# Side-chain changes in a minibinder against RNA polymerase subunit sigma-24

The starting design is a 65-residue minibinder that lays its first and third helices against a largely helical surface of RNA polymerase subunit sigma-24, from the Cyanobacteriota/Melainabacteria group. Nothing here has been assayed: all structures and effects on binding are computed.

Target sequence: MSKQNYKKIPQYLLIKMAQDNDFKAIEELVRRIQKEIFGIFMHLCKKREIVADLTQEALVKIAKNLHKLKNVSKFKTWANRIAVNLFYDELRKSAKQIENVDINDENQAEEIKDDSMLPLDKCLASELGCIIKNSILTLPIDSRIAIVLREFEGLSYEDIANLTKTNINTVKSRISRARLQLKNTLHDYI

Starting binder sequence: MELIKYVNMFIRDYDPDDFTEEEKRLYSEKEKFMEKFEKEGELTEEEEKEFEKTVKKLLKRILKK

Computed backbone of the complex, before any changes:
């Protein structure tokens, strides 16, 4: 079956084949990156249903726009930009929904809680892992994005700066503040 | 799996050459679990519990610094 041959294709070549409208190459590429893209949104978004929706939307956009990628060696940074942009779009949607909420219903807003620590989070391997993941979700947005791209996606500071449209010193500062906040939160736990 | 990546975020601030002998032992034990996970793709339930225990001990020591 040709599917097993695609699983052995090096990613550089697989991307070129997918750009040339080889649908099995596109399917295999999506399969390879799906878990990674899901992981990005799991560390950016508090609500699980939004994570699943954003992941699917990102994979579709990556597949549809792959022909626009000029330098295949930049695929990871390019794909991560799509994910980060979708996350920002989701933040803007949420901000507009907040504008429509009646301020006099503060008690209902106070009861709206992130359910990241509910039973579904039992899929996490460890209690320590759950604490750290939830701590990442409390980081300021820009610091959260920077540390996720650095630590989970392995992007260089330069690539993160280009992706987030800032300079390397700002990226270093965001990561440093994120690590300090995470360190303090974990220290209080253990 | 994800715990492996999380612990690296904290340890990156510290030079292993500055670790005490117990911290070096815990770090070495952590590395053995990480190598097994990379090679085999999974840890047993018992191994995951031991990995977390080792990581908690290591972080408890180095975060006091």

On binder helix 1, L3 meets target L128, Y6 lies among target H43, I132 and F152, and M9 and F10 reach target L182. Binder R12 and D13 form salt bridges with target E151 and R179, respectively. On helix 3, E52 lies against target S126 and L128, K60 against target I190, and L63 against target K183 and L186. Each variant is built on the best design so far, called the current lead, and compared with it.

## Helix 1 and the surroundings of target L128

If R12E is engineered into the binder, the target is predicted to find it a looser partner. Binder R12 pairs with target E151 while sitting near the positive target R179. Glutamate inverts this arrangement, bridging to R179 and facing a like charge at E151, and binder E52 also ends up near the negative target E127. The two salt bridges do not appear interchangeable, and the starting design remains the lead.

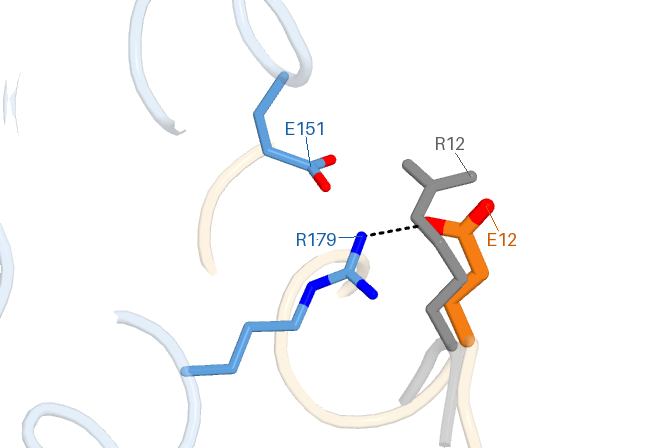
R12E is shown with the old side chain in gray, the new one in orange, and target E151 and R179 in blue. Dashes in these pictures mark polar contacts in a single prediction; some don't hold up in repeat predictions, and the text doesn't count them.

For F10W, the prediction is sharply reduced binding. Binder F10 rests against target I132, L182, K183 and L186, a mostly hydrophobic patch. The tryptophan variant cannot be placed reliably on the target, so its contacts are unknown. One possibility is that the larger indole ring does not fit the available space.

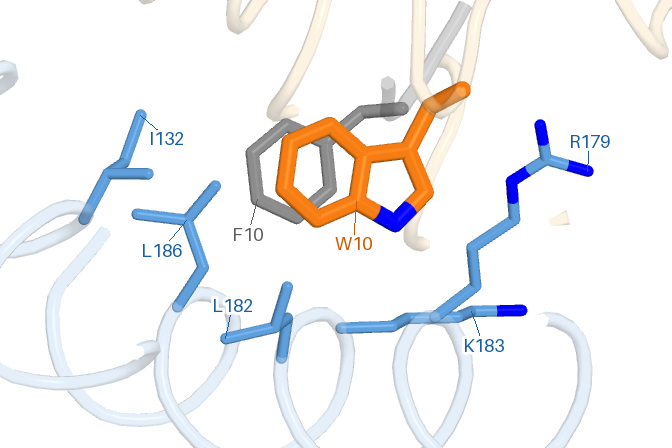
F10W is shown with target I132, R179, L182, K183 and L186.

L3I is expected to render the binder far less potent at binding than the current lead. Binder L3 makes a hydrophobic contact with target L128, whereas the variant yields no dependable bound structure. Isoleucine is the same size as leucine but branches nearer the backbone, which suggests that shape matters here.

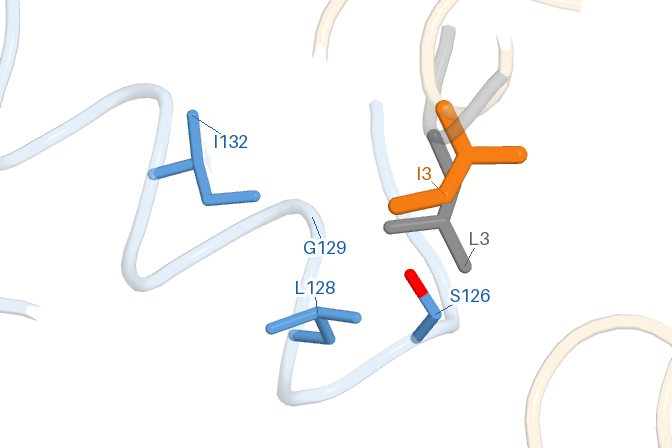
L3I appears beside target S126, L128, G129 and I132.

With L3F at the same position, the target is predicted to find the binder a much looser partner. How the variant sits is again uncertain, so no replacement for the leucine contact with target L128 can be described. Both substitutes are nonpolar, implying that hydrophobicity alone is insufficient at position 3.

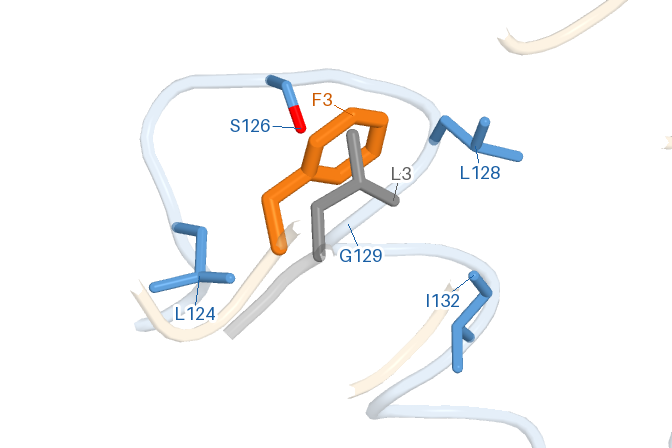
L3F appears beside target L124, S126, L128, G129 and I132.

For E52K, the computed result is a large loss of binding. Binder E52 touches target S126 and L128 and hydrogen-bonds to the L128 backbone. No trustworthy complex emerges with lysine. A carboxylate can accept a hydrogen bond from a backbone amide and a lysine side chain cannot, which may account for part of the loss.

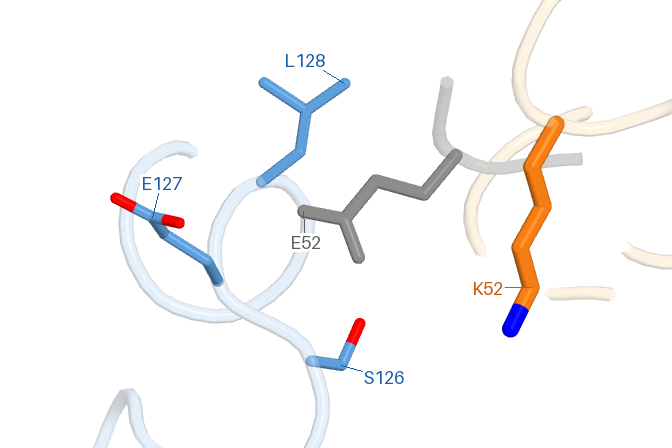
E52K is drawn with target S126, E127 and L128.

Y6V is predicted to leave the binder far less potent at binding the target. Binder Y6 hydrogen-bonds to target H43 and also nestles against target G129, I132, K133, I136 and F152. The valine variant has no well-defined placement. Its short side chain, lacking both ring and hydroxyl, probably cannot span this site.

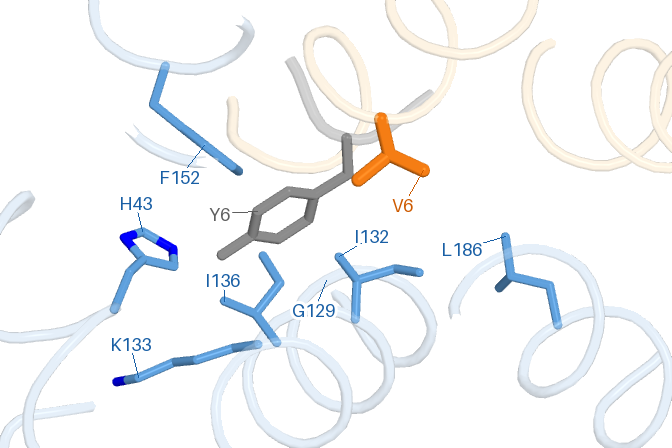
Y6V is shown among target residues including H43, I132, K133 and F152.

If M1L is introduced, the modelled binder becomes a looser partner. Position 1 lies in a loop at the binder's N terminus, and neither methionine nor leucine keeps a consistent contact with the target. The contacts do not explain this result.

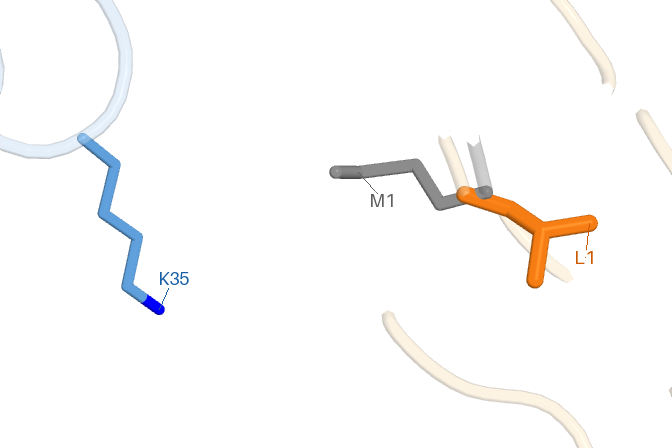
M1L is shown with target K35.

The predicted call on E52G is reduced binding. Glycine gives up the contacts with target S126 and L128, including the backbone hydrogen bond, and its flexibility may also destabilize binder helix 3. The penalty is smaller than with lysine, suggesting that removing the glutamate has one cost and installing a long, positive side chain adds another. The starting design is still the lead.

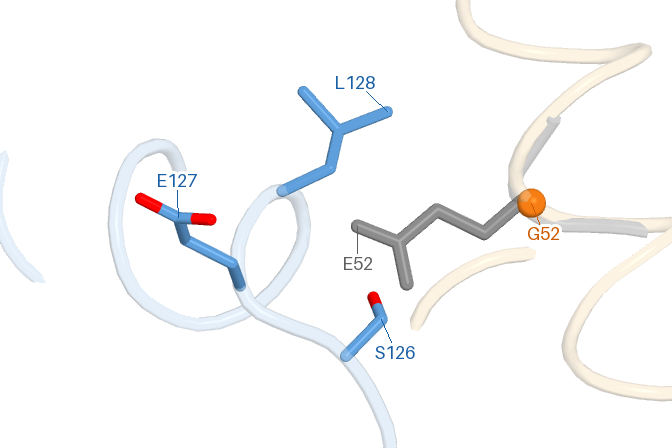
E52G is drawn with target S126, E127 and L128.

## Position 13 and helix 3

D13R is predicted to render the binder more potent at binding than the current lead. Binder D13 forms a salt bridge with target R179, while the new arginine lies against R179 despite their shared charge. Elsewhere, binder R12 is no longer close to R179, and binder K5 and F10 lose contact with target F152 and K183, respectively. Contact between the long side chains, relief of repulsion at R12 or arginine's greater helix propensity may outweigh the lost bridge. D13R is carried forward.

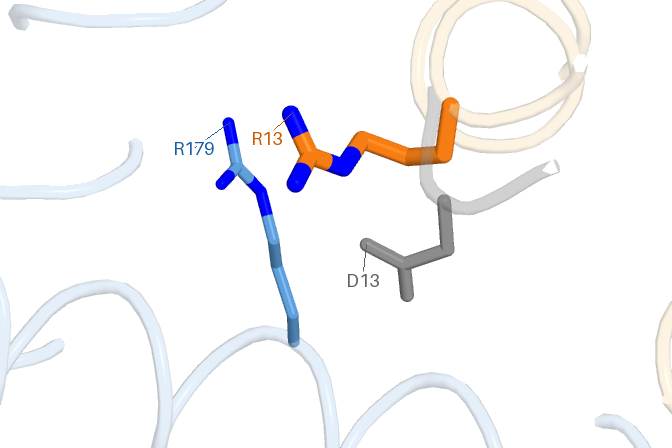
D13R is shown next to target R179.

If E52P is built into this new lead, the target is expected to find it a far looser partner. In the lead, binder E52 holds its hydrogen bond to the target L128 backbone despite the nearby negative charge of target E127. The proline variant gives no reliable bound arrangement. Proline removes the carboxylate and probably distorts helix 3 as well.

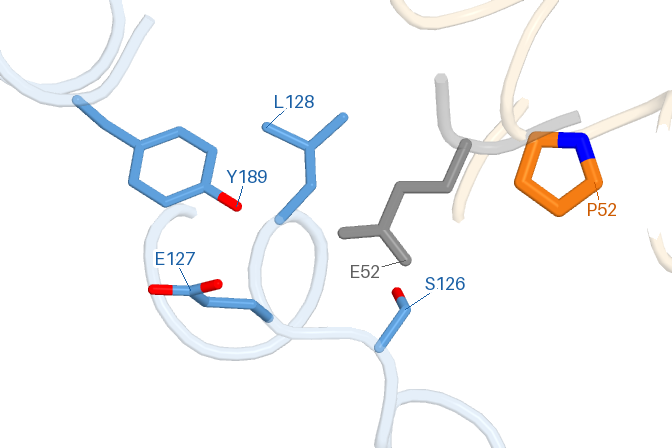
E52P is drawn with target S126, E127, L128 and Y189.

For I62L, the prediction is enhanced binding. Neither residue at this helix 3 position touches the target consistently, but the neighboring binder L63 gains a contact with target H187. The effect therefore seems indirect: leucine suits a helix better than isoleucine and may adjust how this segment sits. I62L joins D13R in the lead.

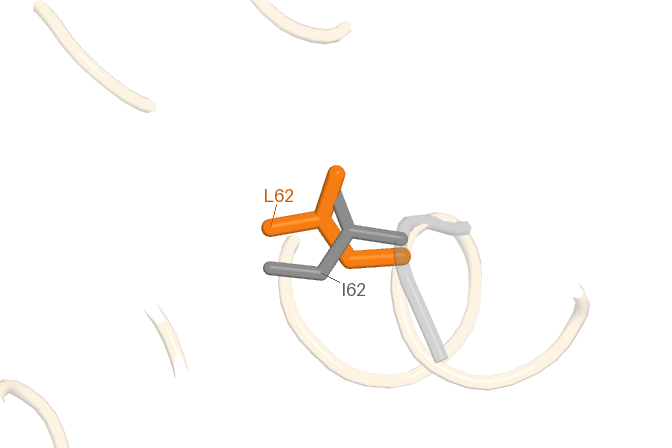
I62L is shown with no target residue near enough to be drawn.

L63F is computed to make the binder more potent at binding than the current lead. Binder L63 touches target K183, L186 and H187. Phenylalanine keeps these contacts, extends to target I190 and adds a hydrogen bond from its backbone to target K183. Binder K56 also reaches I190, while binder E52 loses a hydrogen bond to the target E127 backbone and lies near that residue's negative charge. The broader ring plausibly covers this partly hydrophobic surface more fully, and the change is retained.

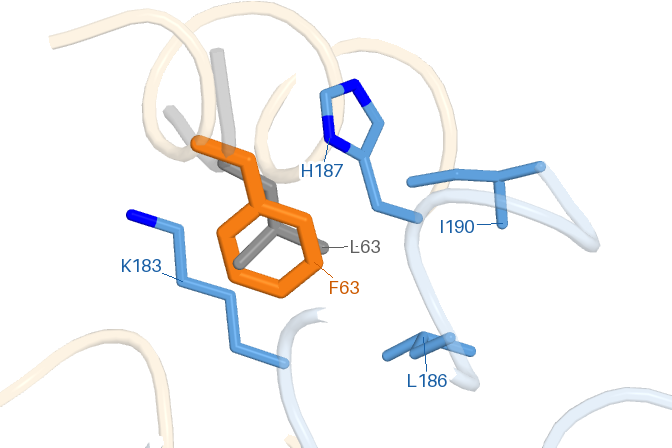
L63F appears with target K183, L186, H187 and I190.

## Helix 1 between target H43 and R179

With F10L, the target is predicted to find the binder a looser partner. Leucine touches target I132, L182 and L186, just as phenylalanine does. Among the accompanying shifts, binder M9 gains contacts with target I136, I147 and R179, but binder K56 loses its hydrogen bond and contact with target Y189. Taken with F10W, this suggests a site that leucine underfills and tryptophan overfills. The lead keeps F10.

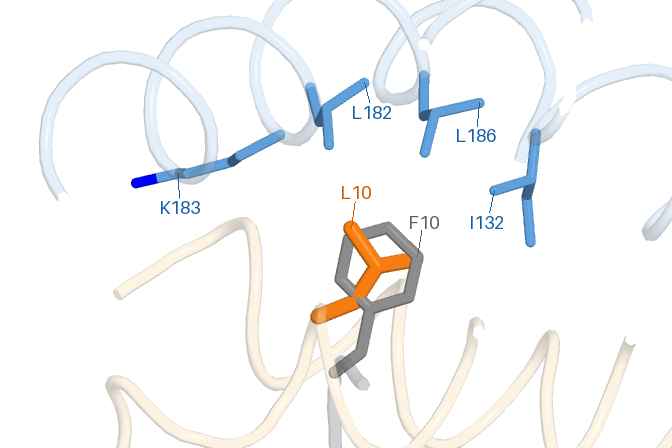
F10L is shown with target I132, L182, K183 and L186.

The modelled effect of E2L is greatly reduced binding. Binder E2 only grazes target H43, whereas leucine settles against target K133. On helix 3, binder K56 loses its contact with target I190, and binder F63 loses its backbone hydrogen bond to target K183. The new contact may shift the binder at the expense of helix 3, although the local contacts hardly explain so large a loss.

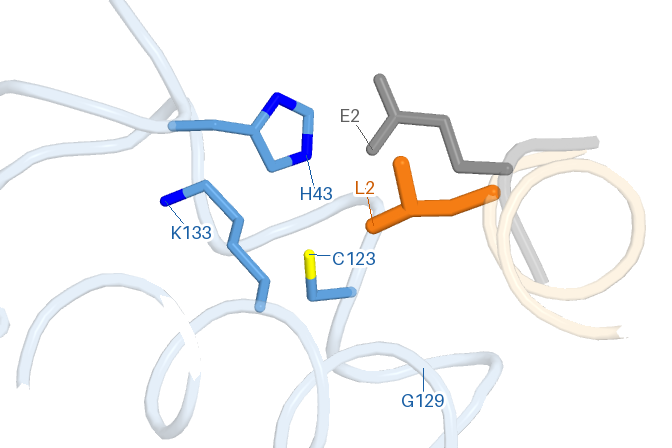
E2L is drawn with target H43, C123, G129 and K133.

R13D, which restores the starting residue, is expected to render the binder less potent at binding. Binder R13 lies against target R179, but aspartate now only brushes it and does not recover the original salt bridge. Among other shifts, binder R12 again approaches R179, and binder F63 loses its hydrogen bond to target K183 while binder Y14 gains one. The result agrees with D13R, and arginine stays.

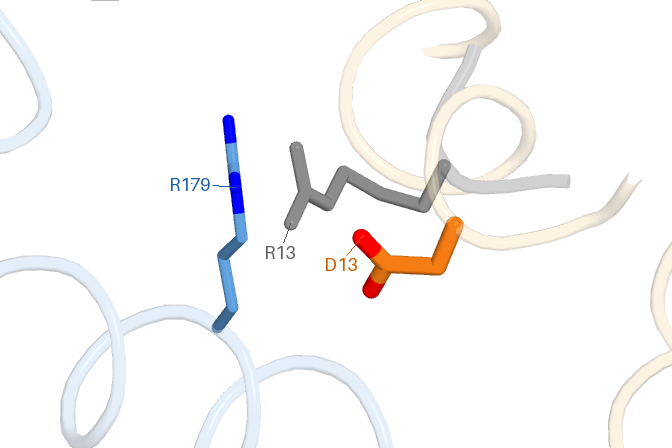
R13D is shown next to target R179.

If R12L is engineered into the lead, the predicted result is a much looser partner for the target. Binder R12 holds target E151 through both a salt bridge and a hydrogen bond to its backbone. A leucine side chain can supply neither, and the variant's position on the target is unresolved. Together with R12E, this points to the E151 pairing as an important polar anchor.

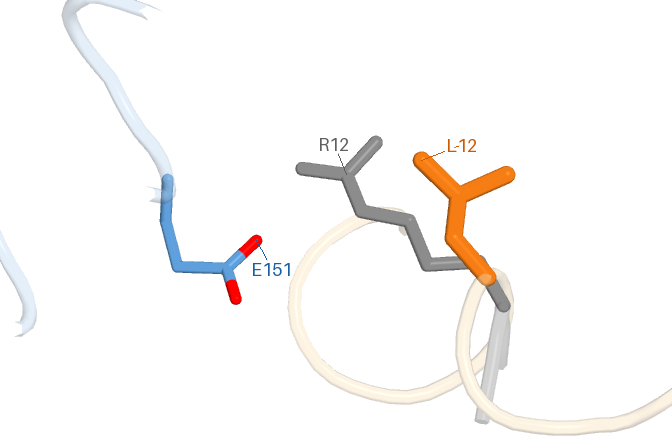
R12L is shown next to target E151.

For Y6T, the prediction is a steep drop in binding. Threonine still touches target I132 and F152, but gives up the tyrosine's hydrogen bond to target H43 and its contacts with H43, G129 and K133. Binder F10 also parts from target I132, and binder K56 from target L128. As with valine, a short, beta-branched side chain seems unable to fill the site, even when it carries a hydroxyl. The lead is unchanged.

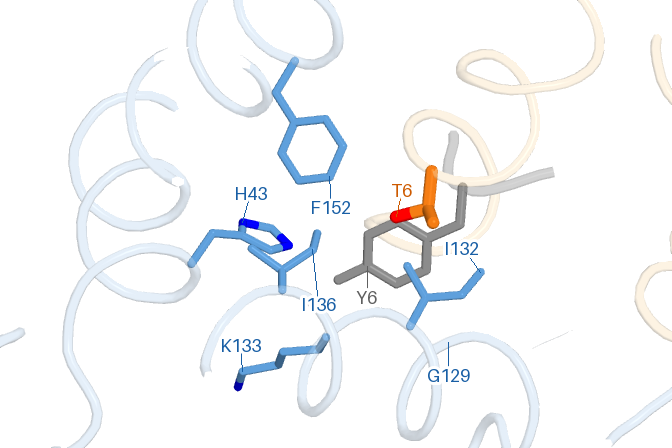
Y6T is shown among target residues including H43, I132, K133 and F152.

## The interface as a whole

The best design carries D13R, I62L and L63F. It is predicted to bind far better than the starting design, and its interface is modelled with confidence.

Final binder sequence: MELIKYVNMFIRRYDPDDFTEEEKRLYSEKEKFMEKFEKEGELTEEEEKEFEKTVKKLLKRLFKK

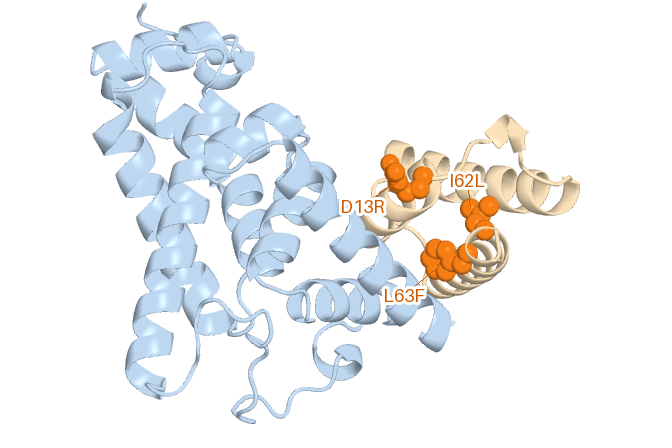
The final complex shows the target in pale blue and the binder in pale orange, with the side chains changed by D13R, I62L and L63F as orange spheres.

On binder helix 1, the predictions favor closely fitted hydrophobic and aromatic side chains: leucine at position 3 against target L128, tyrosine at 6 reaching target H43 and F152, and phenylalanine at 10 against target I132, L182 and L186. Beside these, they favor arginine at 12 to pair with target E151, and arginine over aspartate at 13, even next to target R179.

On helix 3, they favor glutamate at 52 to hydrogen-bond with the target L128 backbone, leucine at 62 just outside the interface, and phenylalanine at 63 across target K183, L186, H187 and I190. Binder K5, M9, V55, K56 and K60 also contact the target, but their preferences are untested.

The predictions argue against short, branched residues at binder position 6, isoleucine or phenylalanine at 3, and tryptophan or leucine at 10. They also disfavor giving up the charged anchors at 12 and 52, and placing leucine at 1 or 2. Against this target, they favor side chains whose shape and hydrogen bonding match each site, since neither added hydrophobicity nor an opposite charge reliably improves predicted binding.